This site on an AraC-like DNA-binding protein from Massilia poses a problem of mixed chemistry. Hydroxyls, amides and charged groups lie among aromatic and aliphatic side chains, spread over helices and loops. A binder must cover the nonpolar patches while compensating the polar groups for the water it displaces.

Target sequence: MACQQRSPAPHRDREKSAILHAIASRFADSELELGAVAHGAGVNRNKVNDVLKAELGCTFTGYLNRLRLTEAARLLAERDSASITDIAYTVGYNHVSYFNKLFKLDYGCTPRAFRAQAHRTPICPSPTSGEKTP

Starting minibinder, 92 residues: MSHKEELKEMKKMQKEMQKLIKKHPKKLEEVFGEDIDEEEVKEYMSDDFLDSLFKEYKKLVENGEGGDADKLFDIHYDNFMKMSEKFMESLQ

A model of the two together, with the target as the first chain:
């Protein structure tokens, strides 16, 4: 079990945490750039991508898209009346066409189809397993 | 094959498409909702679209993310040309 609190390299752990936090807290900012993340974490640009590759297996843009598309899916399920374009902007995309293609690549369907499916059957209900209504 | 050549092709096609859409607004509505929606058409036909695309492409290259820059450009190029060709075919 996870009773241990270990930071074998505190400086490296702080760099990782700073990079991940900056991206996770600002992903919806369409102007967020690799340079700003690097500056805030006190590292160079190459270090940001190196850390993300080592920790998550993706580039800065790859991680950014993962966060944005996950939030977009949540908003599609929650906001019946928000346009696809408004959701794309809200999660930080500048171009709805790019958002649509990335979403389809990741989710296997268009944002419009995803919304239609989500409103028919909840996709991610609470995992109070065993409490499905009979 | 170069993105500069593709950008020139897109600019030429954009101008032709802007004229054809103005001339045939009902035909454009017939192709919406299949592979291309209205918001994407508005984006592609905006006078600023190509400059915005190239600005974003350059930003990714400057960040050392050339692979992501190429993916961005290729997605837009393919969508733009596919939409444009489909609309032009519908006029025949």
């Amino acid at each position: 079990m996870a009773c241990q609190q270990r930071s074998p390299a505190p400086h490296r752990d702080r760099e990782k945490s700073a990079i991940l936090h900056a991206i996770a807290s600002r992903f919806a900012d369409s102007e967020l750039e690799l340079g700003a993340v690097a500056h805030g974490a006190g590292v160079n640009r190459n270090k940001v991508n190196d850390v993300l590759k080592a920790e998550l297996g993706c580039t800065f843009t790859g991680y950014l898209n993962r966060l944005r598309l996950t939030e977009a899916a949540r908003l599609l399920a929650e906001r019946d009346s928000a346009s696809i374009t408004d959701i794309a902007y809200t999660v930080g995309y500048n171009h709805v066409s790019y958002f649509n293609k990335l979403f389809k690549l990741d989710y296997g369907c268009t944002p419009r189809a995803f919304r239609a499916q989500a409103h028919r059957t909840p996709i991610c209900p609470s995992p109070t397993s065993g409490e499905k209504t009979p | 094959m170069s993105h500069k050549e593709e950008l020139k092709e897109m600019k030429k096609m954009q101008k032709e498409m802007q004229k054809l859409i103005k001339k045939h607004p009902k035909k454009l509505e017939e192709v919406f909702g299949e592979d291309i929606d209205e918001e994407e058409v508005k984006e592609y036909m905006s006078d600023d679209f190509l400059d915005s695309l190239f600005k974003e492409y350059k930003k990714l290259v400057e960040n050392g993310e050339g692979g992501d820059a190429d993916k961005l450009f290729d997605i837009h190029y393919d969508n733009f040309m596919k939409m444009s060709e489909k609309f032009m075919e519908s006029l025949q």

All structures and binding effects described here are computed, not measured. Each round makes one edit to the current lead, which at first is the starting design.

## Round 1: F49H

What does F49H, in the binder's helix 4, do to binding?

Prediction: The edit is expected to reduce affinity. Binder F49 has no consistent target contact, whereas H49 rests against target H95, as binder L53 now also does. These added contacts do not explain the loss, which may reflect the cost of a more polar side chain. F49 stays.

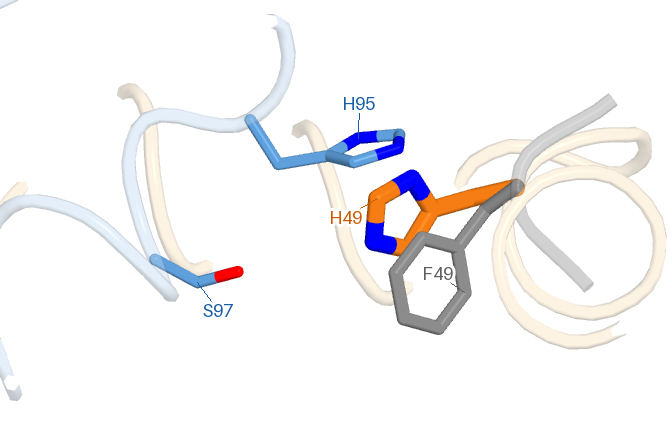
F49H near target H95 and S97, with the old side chain in gray, the new one in orange and target residues in blue. These views use one predicted model apiece and draw its polar contacts as dashes; only those that persist from model to model count as bonds in the text.

## Round 2: F49Q

How does F49Q fare at the same position?

Prediction: Modelled binding is sharply reduced, and the edit is dropped. The variant cannot be placed reliably on the target. Since F49 has no lasting contact to lose, the polar amide may be unsettling the binder's own packing.

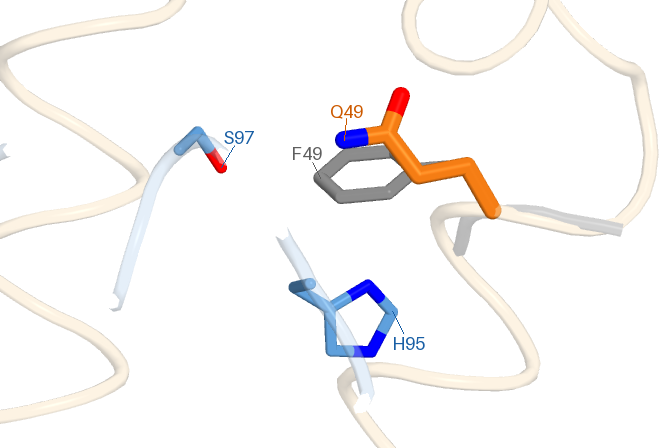
F49Q laid onto the earlier design's pose, beside target H95 and S97.

## Round 3: E40L

What happens when E40L puts a nonpolar side chain in helix 3?

Prediction: Affinity is expected to fall, so E40 stays. The glutamate lies against target S97 and hydrogen-bonds to target N100. Leucine's side chain cannot make that bond, a likely reason why the variant's position on the target becomes uncertain.

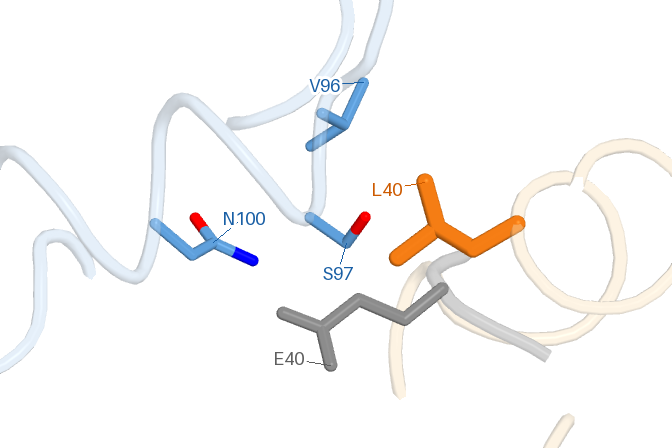
E40L with target V96, S97 and N100.

## Round 4: D68K

What follows from the charge reversal D68K in helix 5?

Prediction: Computed binding is greatly reduced. Binder D68 hydrogen-bonds to target T59 and touches target T61, but with lysine no dependable complex emerges. A long cation is probably a poor substitute for a short acceptor facing a threonine hydroxyl. The edit is discarded.

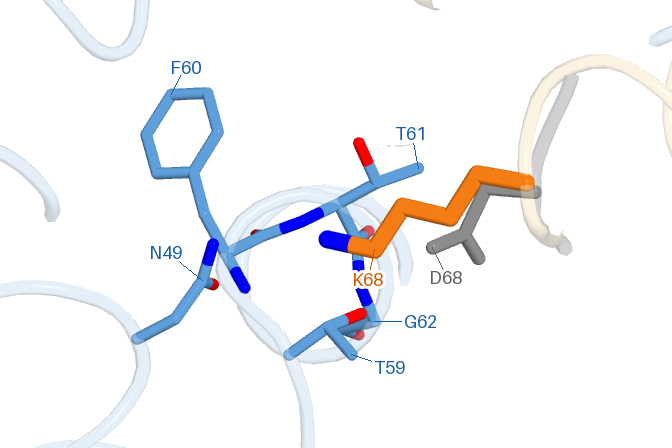
D68K laid onto the earlier design's pose, with target N49, T59, F60, T61 and G62.

## Round 5: D68Y

How does an aromatic ring do there, with D68Y?

Prediction: Tyrosine is expected to reduce affinity. It still touches target T61, but trades the hydrogen bond to target T59 for one to target N65. The binder shifts, bringing its I36 against target I84 and N100, and its E40 against that same asparagine. Meanwhile binder N63 loses its bond to target R45, and binder I75 leaves target Y98. The gains apparently fall short of the losses, and D68 stays.

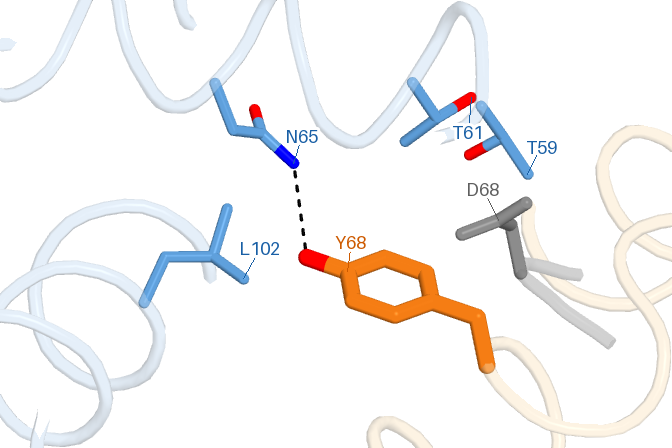
D68Y with target T59, T61, N65 and L102.

## Round 6: F49I

What does the branched side chain of F49I do in helix 4?

Prediction: Modelled binding is improved, and the F49I design becomes the current lead. Isoleucine settles against target H95, where phenylalanine had no consistent contact. Histidine also reaches H95, so contact alone is not enough. Together, the variants suggest that this position prefers a compact, nonpolar side chain.

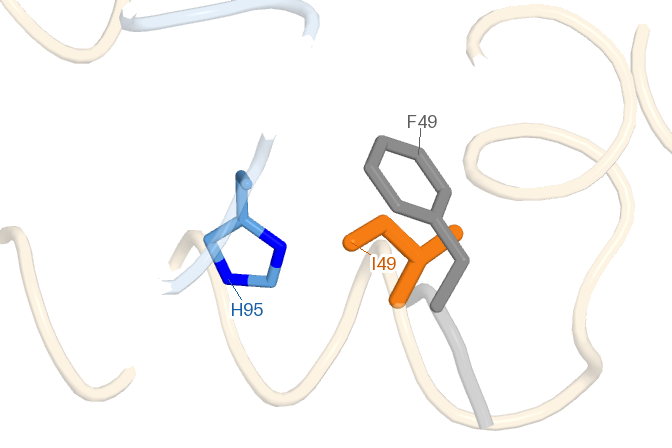
F49I with target H95.

## Round 7: E43S

What is the effect of shortening a helix 3 side chain with E43S?

Prediction: A large drop in affinity is expected. Binder E43 lies along target H95 and V96, hydrogen-bonding to the backbone of target V96 and S97 and to the S97 side chain. A carboxylate suits the exposed backbone NH groups at the start of a helix. Serine probably lacks the reach and charge for this role, and the variant has no well-defined placement. E43 stays.

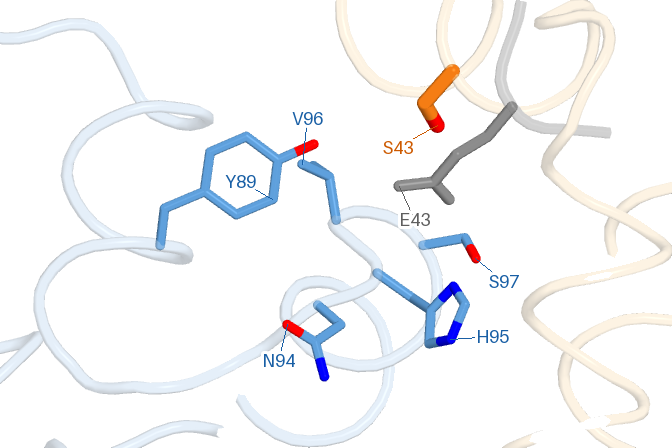
E43S with target Y89, N94, H95, V96 and S97.

## Round 8: D35F

How does the design respond to D35F in helix 3?

Prediction: Computed binding is strongly reduced, and D35 is retained. Neither side chain holds a steady target contact, yet the binder moves. Its E40 gains a salt bridge to target K101, its E43 presses against target S97, and its S52 bonds to target H95, while its Y44 loses a hydrogen bond to target S97. These contacts do not readily explain so large a loss.

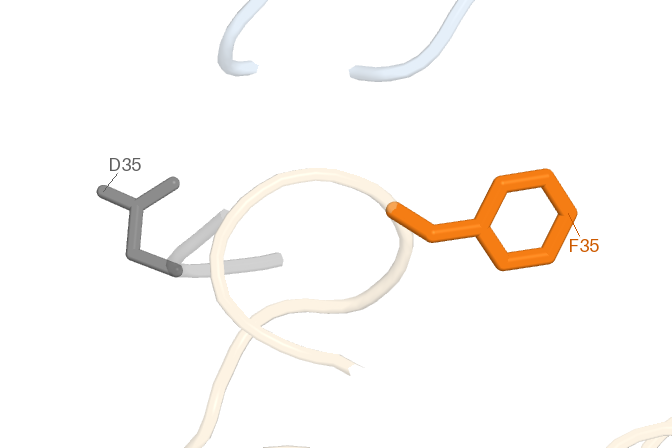
D35F with the old binder laid onto the new pose and no target residue near enough to draw.

## Round 9: E65K

What does E65K do in the loop between binder helices 4 and 5?

Prediction: It is expected to reduce affinity greatly. Binder E65 touches target N49 and hydrogen-bonds to both the backbone and side chain of target T61. Lysine's charged amine cannot accept such bonds, which may be why the variant finds no convincing arrangement on the target. E65 stays.

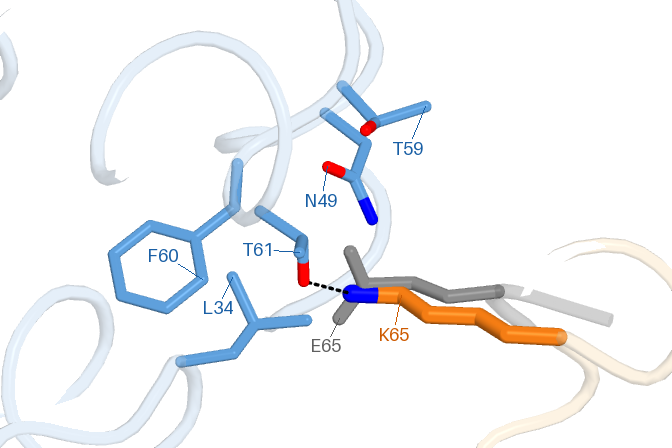
E65K with target L34, N49, T59, F60 and T61.

## Round 10: E40K

And what of E40K in helix 3?

Prediction: Modelled affinity falls steeply, so the edit is set aside. In the current lead, E40 touches target S97 and N100 and hydrogen-bonds to the latter. Lysine, like leucine, leaves the binding geometry uncertain. Both results suggest that the carboxylate matters here.

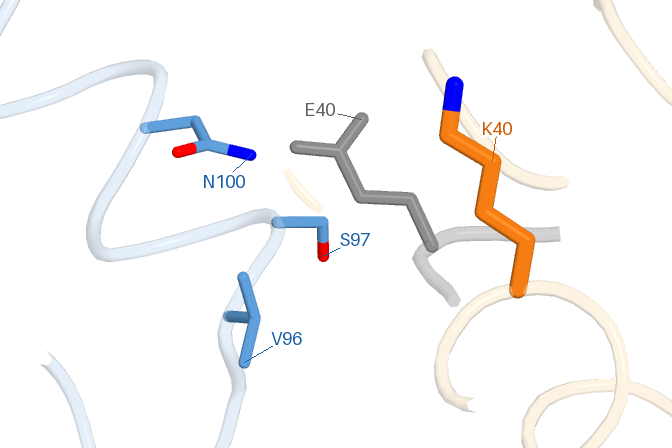
E40K with target V96, S97 and N100.

## Round 11: E43R

What comes of placing arginine in helix 3 with E43R?

Prediction: Binding is expected to be much weaker. Arginine touches and hydrogen-bonds to target Y89 and bonds to the backbone of target N94, giving up glutamate's hold on target V96 and S97. Binder N79 gains contact with target S97, but hydrogen bonds from binder E40 to target N100 and binder N63 to target R45 disappear. As with serine, leaving the start of the target helix without its carboxylate seems costly. E43 stays.

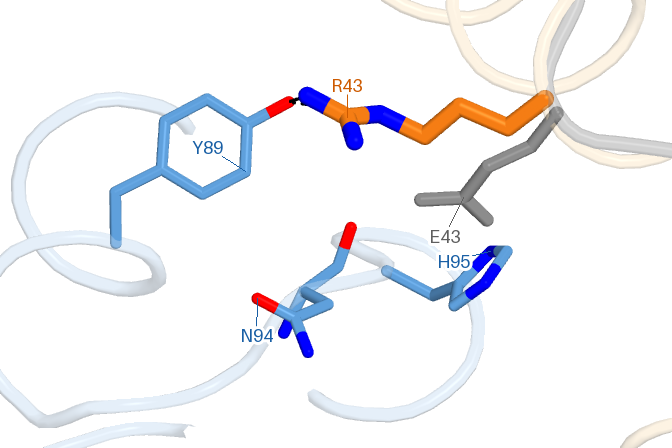
E43R with the old binder laid onto the new pose, near target Y89, N94 and H95.

## Round 12: L72Q

How does L72Q, which brings an amide to helix 5, affect binding?

Prediction: The edit is expected to enhance affinity, and it joins F49I in the current lead. Leucine simply rests against target Y98, while glutamine keeps that contact and adds a hydrogen bond. This plausibly suits tyrosine, which offers both a ring and a hydroxyl. Binder E56 also gains a hydrogen bond to target H95, which may contribute.

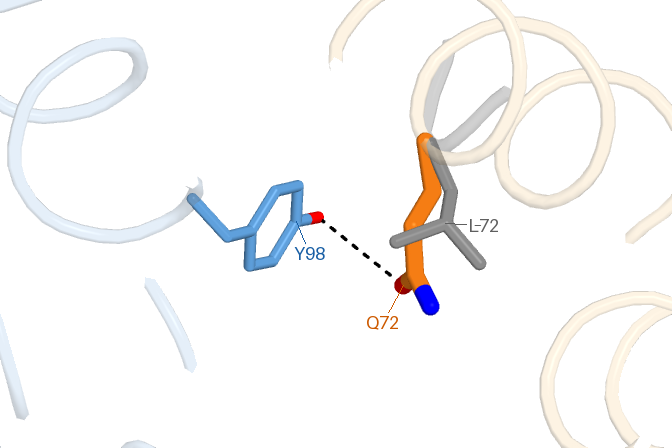
L72Q with target Y98.

## Round 13: N63Y

What happens with N63Y in helix 4?

Prediction: Computed binding is markedly reduced. Like asparagine, tyrosine touches target L34 and bonds through its backbone to target N49, and it additionally meets target R45. Elsewhere, target H95 exchanges a hydrogen bond with binder E56 for one with binder E43. The contacts leave the size of the loss unexplained. N63 stays.

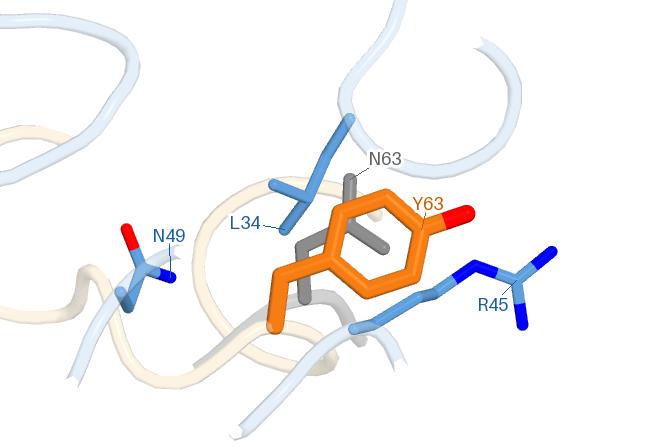
N63Y with target L34, R45 and N49.

## Round 14: L53V

What does trimming a helix 4 side chain with L53V do?

Prediction: A large gain in affinity is expected, and the current lead takes on L53V. Leucine sits against target H95, whereas valine only grazes it. New hydrogen bonds link binder S52 to target H95 and binder E56 to target N94, and binder E65 meets target F60. The smaller side chain may give its neighbors room to engage the target.

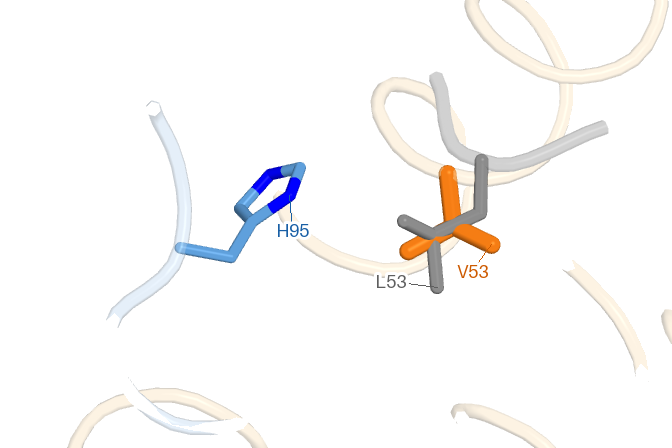
L53V with target H95.

## Round 15: D68E

How does D68E, which lengthens the helix 5 acid by one carbon, compare?

Prediction: Modelled binding is reduced, so D68 stays. Glutamate preserves the hydrogen bond to target T59 and the contact with target T61, and binder E56 gains a contact with target H95. Nothing here accounts for the decline, though a more flexible side chain may cost more to hold in place.

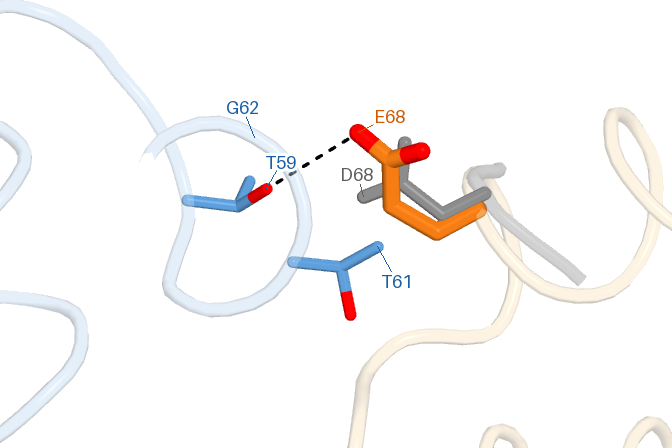
D68E with target T59, T61 and G62.

## Round 16: D68Y

What does D68Y do now that F49I, L72Q and L53V are present?

Prediction: It is expected to reduce affinity substantially. The ring lies against target T61 and G62 but lacks aspartate's hydrogen bond to target T59. Binder E65 picks up a bond to that threonine and loses contact with target F60. Alongside the lysine and glutamate results, this suggests that both short length and negative charge count. D68 is kept.

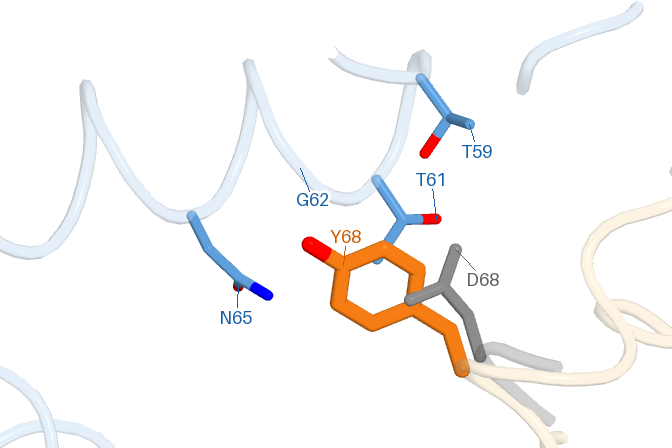
D68Y with target T59, T61, G62 and N65.

## Round 17: S52H

What is the result of S52H in helix 4?

Prediction: Computed affinity declines, and S52 stays. Serine hydrogen-bonds to target H95, while histidine merely touches it, and the bond from binder E56 to target N94 is lost too. The bulkier ring probably disturbs the fit along this target loop.

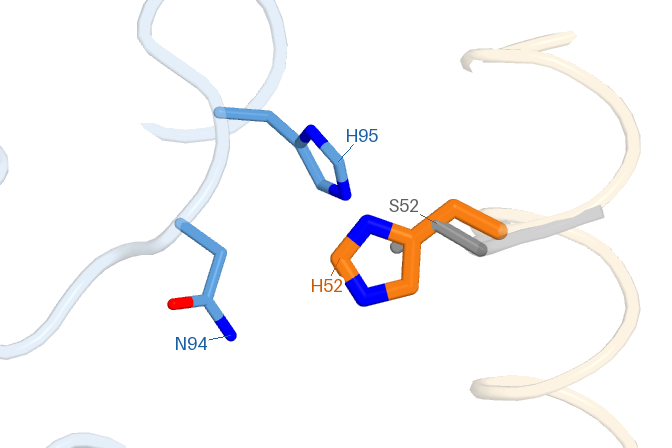
S52H with target N94 and H95.

## The resulting design

The best design overall carries F49I, L53V and L72Q. Its predicted binding is greatly improved over the start, and its interface is modelled with confidence.

Final sequence: MSHKEELKEMKKMQKEMQKLIKKHPKKLEEVFGEDIDEEEVKEYMSDDILDSVFKEYKKLVENGEGGDADKQFDIHYDNFMKMSEKFMESLQ

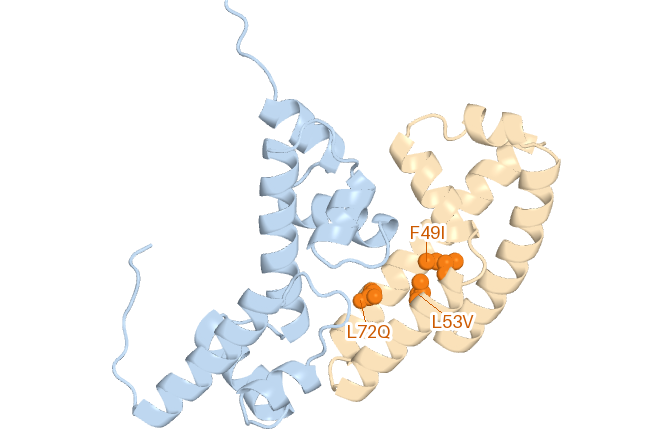
The whole final complex, with the target in pale blue, the binder in pale orange and side chains that differ from the start as orange spheres.

## What does this target want from a binder?

The predictions favor acidic side chains that accept hydrogen bonds at two patches. Binder E40 and E43 engage target N100 and the helix start at V96 and S97, while binder E65 and the short D68 engage target T61 and T59. Every replacement tried at these positions reduces predicted binding.

Around target N94 and H95, the predictions favor compact binder residues: nonpolar I49 and V53, with S52 supplying a hydrogen bond alongside that of E56. Target Y98 is best served by a partner that can both touch and bond to it, such as binder Q72, and asparagine is preferred to tyrosine at binder position 63. Binder I36, Y44, I75 and H76 add packing, and salt bridges join binder D35 to target R112 and binder K59 to target E33, though no round isolates the value of these contacts.

The predictions argue against removing or reversing the acidic charges at the two patches, placing polar residues at binder position 49, or adding bulky rings at binder positions 35, 52, 63 and 68. An extra contact does not by itself raise expected affinity, so each edit is best judged by what happens across the whole interface.